# A nanobody against a bacterial carboxymuconolactone decarboxylase

The nanobody covers a mostly helical surface of bacterial carboxymuconolactone decarboxylase, running from the N-terminal tail and first helix across neighbouring helices to the C-terminus. Leucine, valine, proline and tyrosine side chains offer nonpolar packing among charged residues.

Target sequence: MSDKPSGAQLLYGDIAPRLAGFSDNVLYKEVWGNDTLSPRDRSLITCAALVVLGRTEQMPVHFPKAMENGVSQEEMAEMITHLAFYAGWPTSVSAIQRLKEVVQE

Starting nanobody: QWQLVESGGGLVQAGGSLRLSCTASGFKPRFYGVGWYRQTAGNEREWVAFISKDGFTKYADSVKGRFTISRDNAKNTVYLQMNSLKPEDTAVYYCATYIDYYAEPVSWGQGTPVTVSS

Here is the predicted structure of the unmutated complex.
């Protein structure tokens, strides 16, 4: 274990070292580091995918990241509302509950 | 603003115990991983312990069996119980959140000094 392990290394690097390595060096550095899409746009796209796929465990990570990258709370709620008409109402209710939990103290 | 405050540091004799606290405000740490780090003068911060949002724990080899990380989500607090302390554990201890599990932690406290005398 390195002196400054990433979250991926700490969470699953012992069992899936190649997955942790790809997360750190490809996804985070190369994909998220590419500026063809702004960080805001990448976050909005990522959040929409998590909503549609029902990835509720990852929403508390990416919803605040999107807001840090310039997506307002109102815009996040509107994205989730929009997706109810394409991905189903229960999908969007689950996502809005996660947004609510992240933004409330 | 997201804030972390460490407390519980102090002077203790070798073989003694301390419990450090890391209290969060402005966010709910139950959604994120939290790590403890330590730093001696002239060195970079060294990772010590980690707890995931789901309660999975991991420790640096140097502290395994002596330190225990835990959380109390109702109090927005993560603890580091340090037992069987050695002079080598002398450092400033910091907690930090892992908002993005793919990167280094992003929110740090100001640190709490721990001195272990022989």
């Amino acid at each position: 274990m390195s002196d400054k392990p990433s979250g991926a290394q700490l969470l699953y690097g012992d069992i899936a070292p190649r997955l942790a390595g790809f997360s750190d060096n490809v996804l985070y550095k190369e994909v998220w580091g590419n500026d063809t899409l702004s960080p805001r746009d990448r976050s909005l796209i990522t959040c929409a995918a998590l909503v549609v796929l029902g990835r509720t465990e990852q929403m508390p990570v990416h919803f605040p990241k999107a807001m840090e990258n310039g997506v307002s709370q109102e815009e996040m709620a509107e994205m989730i509302t929009h997706l109810a008409f394409y991905a189903g109402w229960p999908t969007s209710v689950s996502a809005i509950q996660r947004l609510k939990e992240v933004v409330q103290e | 603003q997201w804030q972390l405050v460490e407390s519980g540091g102090g002077l203790v004799q070798a073989g003694g115990s301390l419990r450090l606290s890391c209290t969060a405000s402005g966010f709910k740490p139950r959604f994120y991983g939290v790590g403890w780090y330590r730093q001696t003068a002239g060195n970079e911060r060294e990772w010590v312990a980690f707890i995931s949002k789901d309660g999975f724990t991991k420790y640096a080899d140097s502290v395994k069996g002596r330190f225990t990380i835990s959380r109390d989500n109702a109090k927005n607090t993560v603890y580091l119980q340090m037992n069987s302390l050695k002079p080598e554990d002398t450092a400033v201890y910091y907690c930090a959140t892992y908002i993005d599990y793919y990167a280094e932690p992003v929110s740090w406290g100001q640190g709490t000094p721990v001195t272990v005398s022989s």

Numbering is sequential along each chain, without an antibody scheme. All structures and changes in binding here are computed, and none is measured.

At the start, the binder's CDR3 makes backbone hydrogen bonds to target Gly7 and Ala8, while CDR1 rests on target Pro60. Binder Trp47, Phe50, Lys58 and Tyr98 gather around target Leu10, and framework Glu44 forms a salt bridge with target Lys4.

## F31E

F31E brings a large predicted loss. In CDR1, Phe31 lies against target Pro60 and Glu101, whereas the variant cannot be placed reliably. Plausibly, a carboxylate both gives up nonpolar packing and repels the target's glutamate.

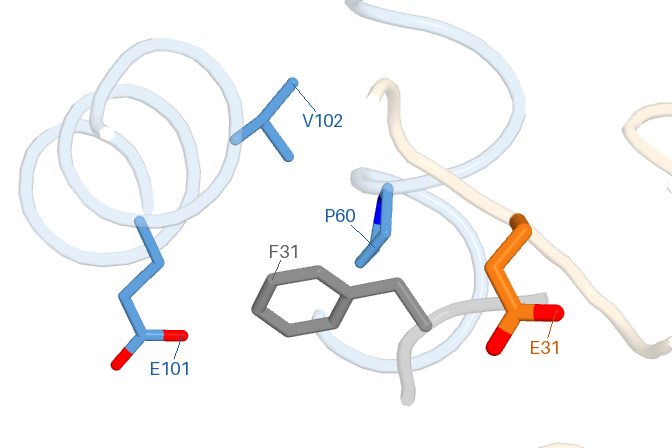
F31E laid onto the earlier pose by target Pro60, Glu101 and Val102, with the old side chain gray, the new orange and target residues blue. Here and below, any dashes link polar atoms that lie close in one sampled model; the discussion ignores those that don't recur across predictions.

## K28S + F56L + D100T + Y101N

This variant is about as likely to bind as the start, by the model, and is not kept. Binder Thr100 gives up the salt bridge to target Lys65, and binder Ser28 leaves target Glu105. CDR3's Asn101 keeps the backbone bond to target Ala8 but not Gly7, while binder position 56 stays peripheral. The lost contacts seem dispensable in this setting.

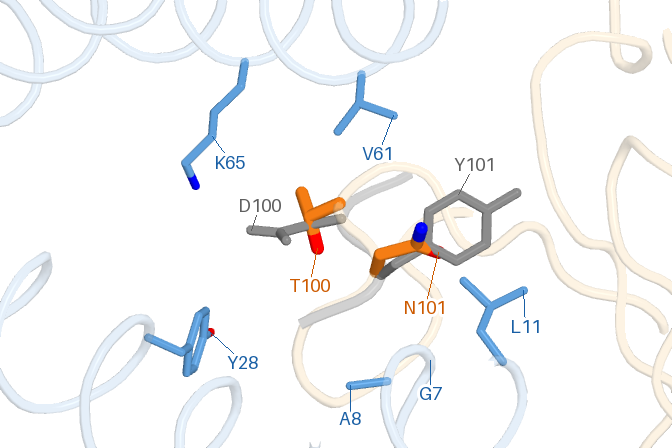
Y101N and D100T with target Gly7, Ala8, Val61 and Lys65.

## K58R + I99Y + D100G + Y101P

Together these mutations give a large predicted gain and become the running best. In CDR2, Arg58 trades lysine's packing for hydrogen bonds to the backbone of target Gln9 and Leu10, and reaches Asp14. In CDR3, Tyr99 packs against target Val61, Pro64 and Lys65 and hydrogen-bonds to Glu68, where isoleucine only grazes Val61.

Binder Gly100 drops the salt bridge, and binder Pro101 settles against target Ala8, Leu11 and Tyr12, keeping the Ala8 backbone bond. Glycine followed by proline may favor a turn that fits here, but no single mutation can take the credit.

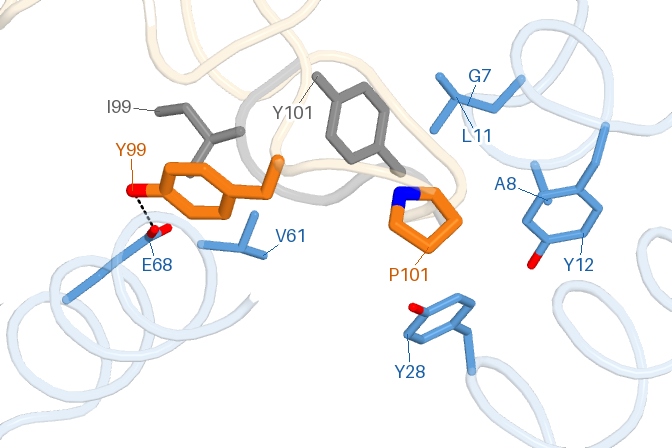
Y101P and I99Y with target Ala8, Leu11, Tyr12, Val61 and Glu68.

## G26N + F27H + Y32V + P101D

This combination is expected to be a weaker binder than the running best. In CDR1, Val32 loses tyrosine's packing and hydrogen bond at target Pro60, Asn26 loses a backbone bond to target Glu105, and His27 stays marginal. Binder Asp101 gains hydrogen bonds to target Tyr12 and Tyr28 but leaves Leu11. Either a loosened CDR1 or a partly buried charge could be responsible.

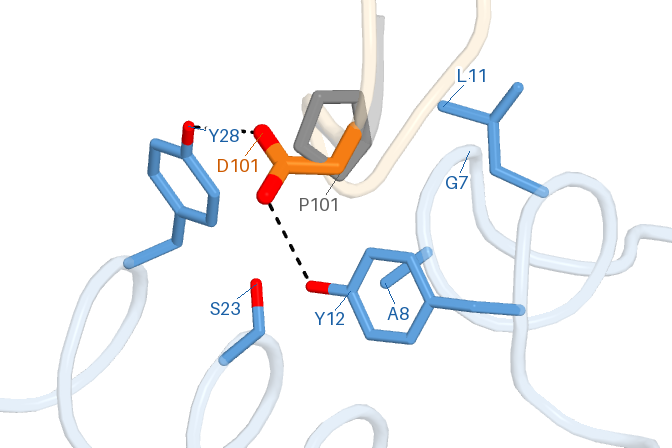
P101D with target Ala8, Leu11, Tyr12 and Tyr28.

## Y102F

Y102F leaves predicted binding essentially unchanged, so tyrosine stays. Either ring at this CDR3 position lies against target Tyr28 and Lys65, with the backbone bonded to target Gly7. Phenylalanine also reaches target Val61 and His62, without evident benefit.

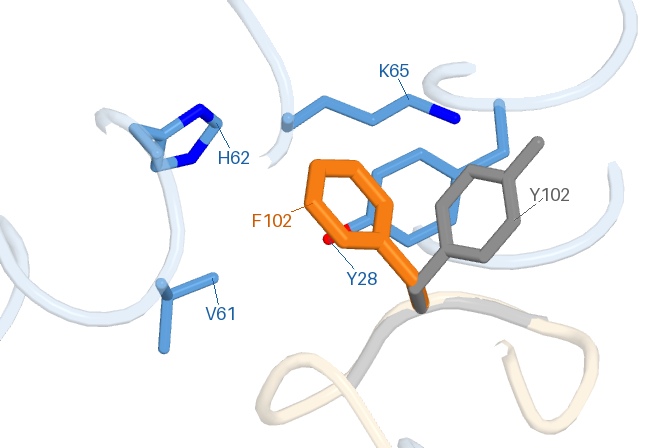
Y102F with target Tyr28, Val61, His62 and Lys65.

## Y32V + S52A + R58K + Y102D

These mutations are predicted to destabilize the complex greatly. Binder Val32 again lets go of target Pro60, and binder Lys58 loses arginine's hydrogen bond to target Leu10 and its contact with Asp14. Ala52 in CDR2, like serine, only brushes target Leu11. Binder Asp102 gains a salt bridge to target Lys65 and a hydrogen bond to Tyr28, but these new polar contacts do not rescue the combination.

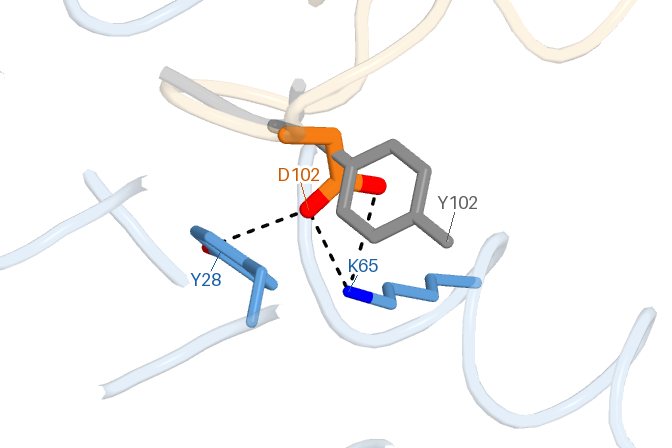
Y102D with target Tyr28 and Lys65.

## K28T + Y99F + P101G + A103P

By the model, this variant is far less likely to bind. It has no dependable pose, so its contacts cannot be read. Binder Phe99 lacks the hydroxyl that can bond to target Glu68, and binder Gly101 lacks the ring that meets target Leu11 and Tyr12. A floppier CDR3 is one possible cause, but the mutations cannot be separated.

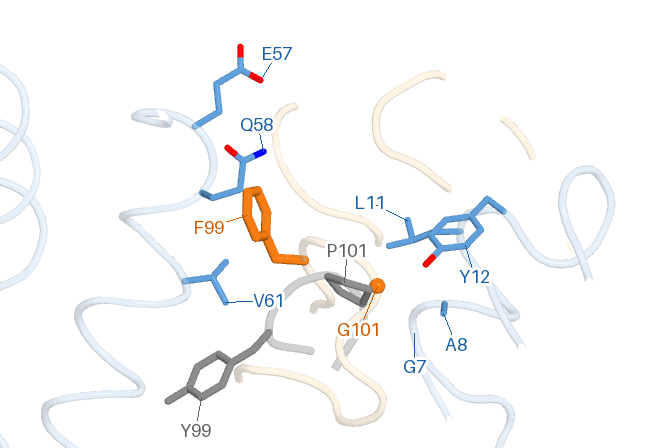
P101G and Y99F with target Ala8, Leu11, Tyr12 and Val61.

## F31L + P101W + Y102F + A103Y

Predicted binding holds about level with this set, and the running best stands. Binder Leu31 keeps target Glu101 but loses Pro60. In CDR3, Trp101 exchanges target Leu11 for Gln58 and Val61, Phe102 exchanges target Tyr28 for Val61 and His62, and Tyr103 reaches target Ser6 and Asp24. Gains and losses may be cancelling.

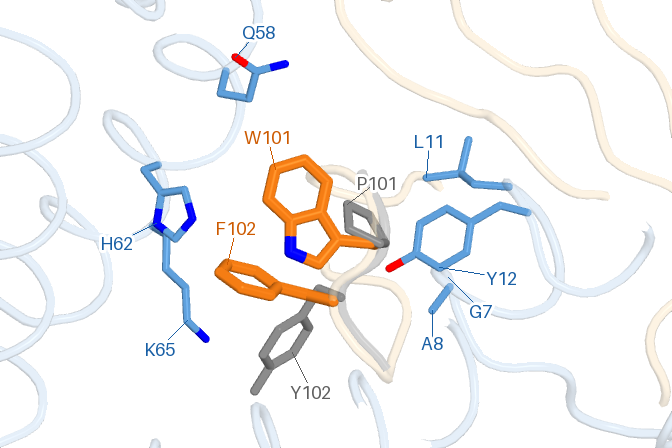
P101W and Y102F with target Ala8, Tyr12, Gln58, His62 and Lys65.

## A103P

On its own, A103P is predicted to stabilize the complex, and it is carried forward. This CDR3 proline keeps alanine's backbone bond to target Gly7 and adds packing against target Tyr28. Binder Tyr102 now meets target Val61 and His62, and binder Arg58 forms a salt bridge with target Asp14. Proline probably steadies the loop while supplying a compact nonpolar surface.

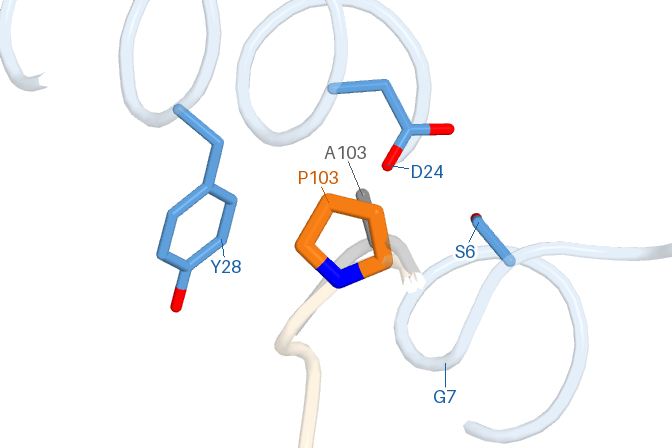
A103P with target Ser6, Gly7, Asp24 and Tyr28.

## F31M

The F31M variant is expected to be a weaker binder. Methionine still touches target Pro60 and Glu101, but binder Gly26 loses its bond to target Glu105, and binder Pro101 leaves target Tyr12. A flexible chain may seat CDR1 less firmly than a flat ring.

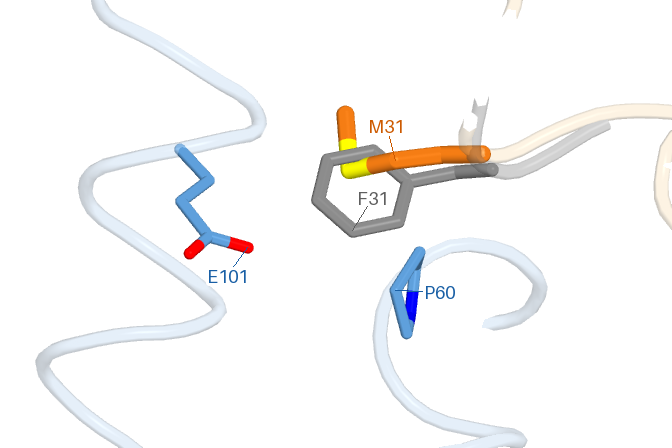
F31M with target Pro60 and Glu101.

## Y98V

Y98V gives a predicted loss. Near the start of CDR3, Tyr98 spans target Gly7 and Leu10, while the shorter valine reaches only Leu10. Binder Tyr99 also loses target Glu68, and binder Pro101 loses target Tyr12, suggesting that the ring helps position the rest of the loop.

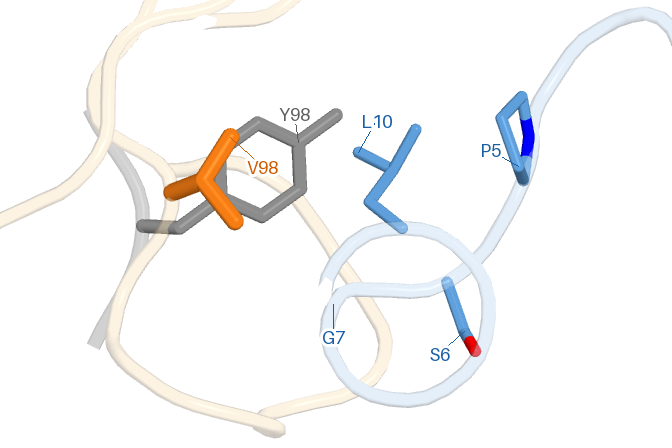
Y98V with target Pro5, Ser6, Gly7 and Leu10.

## Y102F alongside Pro103

This time Y102F yields a predicted gain and joins the running best. Phenylalanine retains the backbone bond to target Gly7 and the packing against Tyr28, Val61, His62 and Lys65, shedding only a hydrogen bond to His62. With proline next door, the ring may sit where a hydroxyl costs more to desolvate than its bond repays. The contacts alone do not explain why the same mutation is neutral beside binder Ala103.

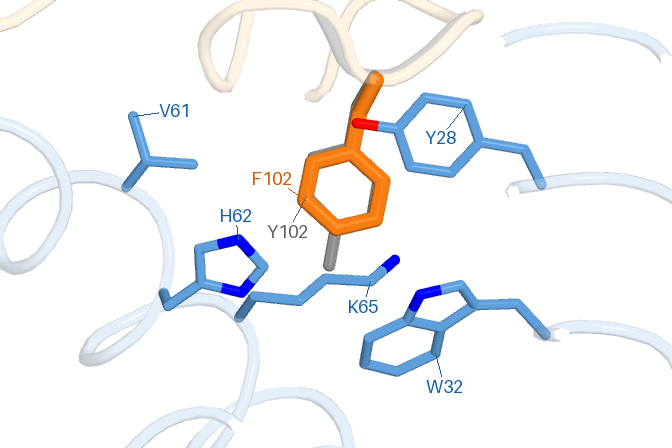
Y102F with target Tyr28, Trp32, Val61, His62 and Lys65.

## Y32L

With Y32L, the model finds the nanobody less likely to bind. Binder Tyr32 both rests on target Pro60 and hydrogen-bonds to its backbone, whereas leucine hardly reaches it. The salt bridge from binder Arg30 to target Glu101 also goes. As with valine, nonpolar character seems no substitute for tyrosine's length and hydroxyl.

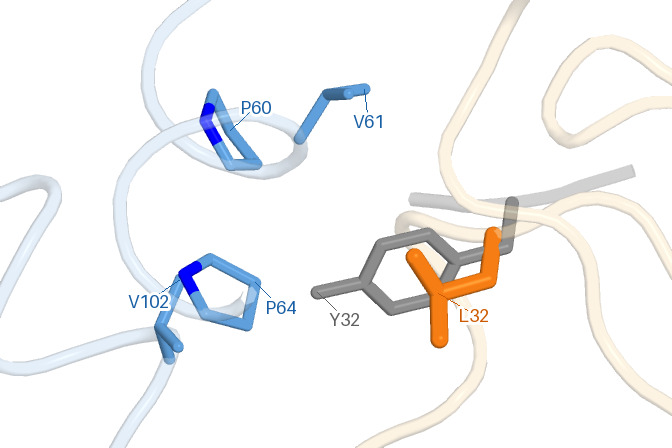
Y32L with target Pro60, Val61, Pro64 and Val102.

## P101Y

Restoring the original tyrosine with P101Y is predicted to destabilize the complex. The side chain gains target Gln58, Val61 and a hydrogen bond to His62, but abandons Leu11 and Tyr12. Binder Arg58 also loses its salt bridge. Proline's fit against the target's first helix, or its rigidity, appears to be worth more than the added reach.

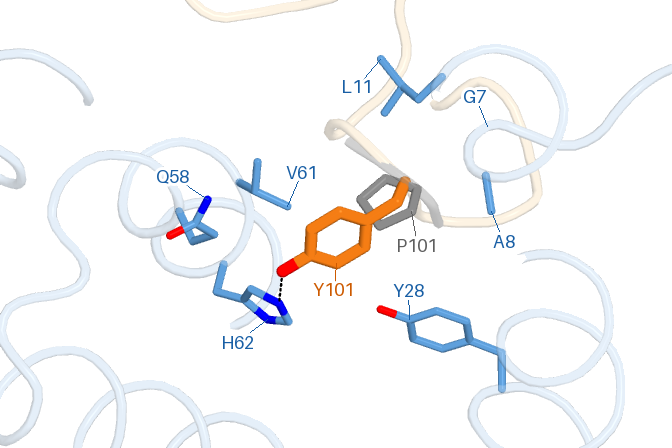
P101Y with target Ala8, Leu11, Gln58, Val61 and His62.

## P103Y

A large predicted loss follows from P103Y. The backbone bond to target Gly7 survives, but packing shifts from target Tyr28 to Ser6. That modest change hardly explains the size of the loss, so proline's restraint on the loop may matter. The earlier, neutral variant containing Tyr103 has other mutations too, and no proline to lose at this position.

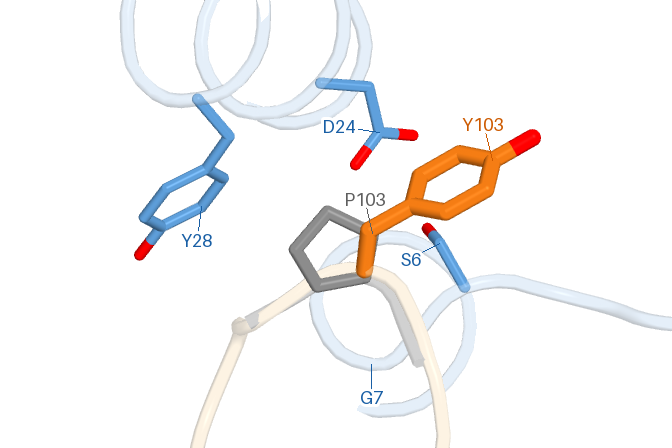
P103Y with target Ser6, Gly7, Asp24 and Tyr28.

## P103L

P103L is expected to make a weaker binder. Leucine keeps target Tyr28 and adds Asp24 and Lys29, but the backbone bond to target Gly7 disappears, as does binder Arg30's salt bridge. Extra side-chain contact apparently cannot replace the backbone geometry that proline supports.

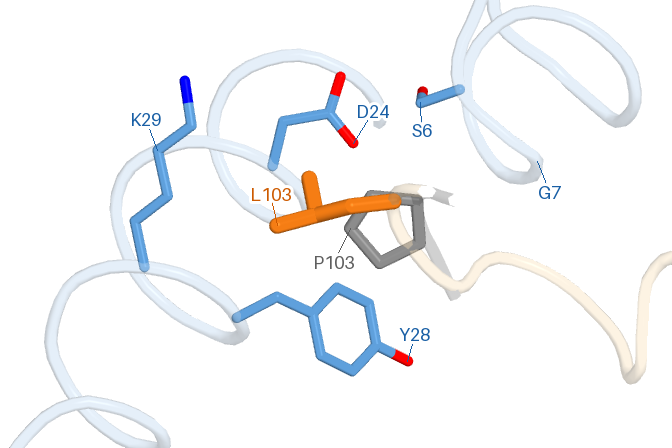
P103L with target Gly7, Asp24, Tyr28 and Lys29.

## Y98P

Y98P is predicted to destabilize the complex severely. Like valine, proline keeps target Leu10 and loses Gly7, and here binder Pro103 also loses its backbone bond to that glycine. At this point in CDR3, proline probably distorts the loop as well as removing the aromatic ring.

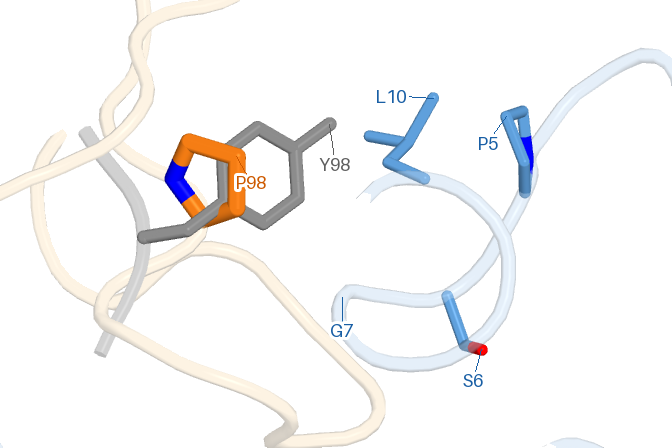
Y98P with target Pro5, Ser6, Gly7 and Leu10.

## The final design and what the target wants

The overall best carries K58R + I99Y + D100G + Y101P + Y102F + A103P. It is expected to be a far stronger binder than the start, and its interface is modelled with confidence.

Final sequence: QWQLVESGGGLVQAGGSLRLSCTASGFKPRFYGVGWYRQTAGNEREWVAFISKDGFTRYADSVKGRFTISRDNAKNTVYLQMNSLKPEDTAVYYCATYYGPFPEPVSWGQGTPVTVSS

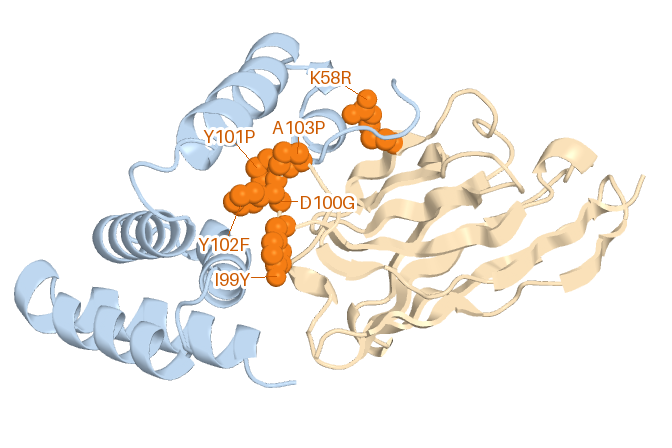
The whole final complex, with the target pale blue, the binder pale orange and side chains that differ from the start as orange spheres.

The predictions favor a CDR3 that holds its backbone against target Gly7 and Ala8. Single mutations support compact prolines at binder positions 101 and 103, tyrosine at 98 over target Gly7 and Leu10, and, once binder Pro103 is present, phenylalanine at 102 among target Tyr28, Val61, His62 and Lys65.

In CDR1, they favor aromatic Phe31 and hydrogen-bonding Tyr32 on target Pro60. Binder Arg58, Tyr99 and Gly100 are supported only as part of a group, while binder Glu44, Trp47 and Phe50 cover the target's N-terminal region but remain untested.

The predictions argue against an acid at binder position 31, aliphatic replacements at 32 or 98, proline at 98, and bulky side chains in place of proline at 103. Added hydrogen bonds or salt bridges are an unreliable guide on this surface, where close packing and loop shape appear to count for more.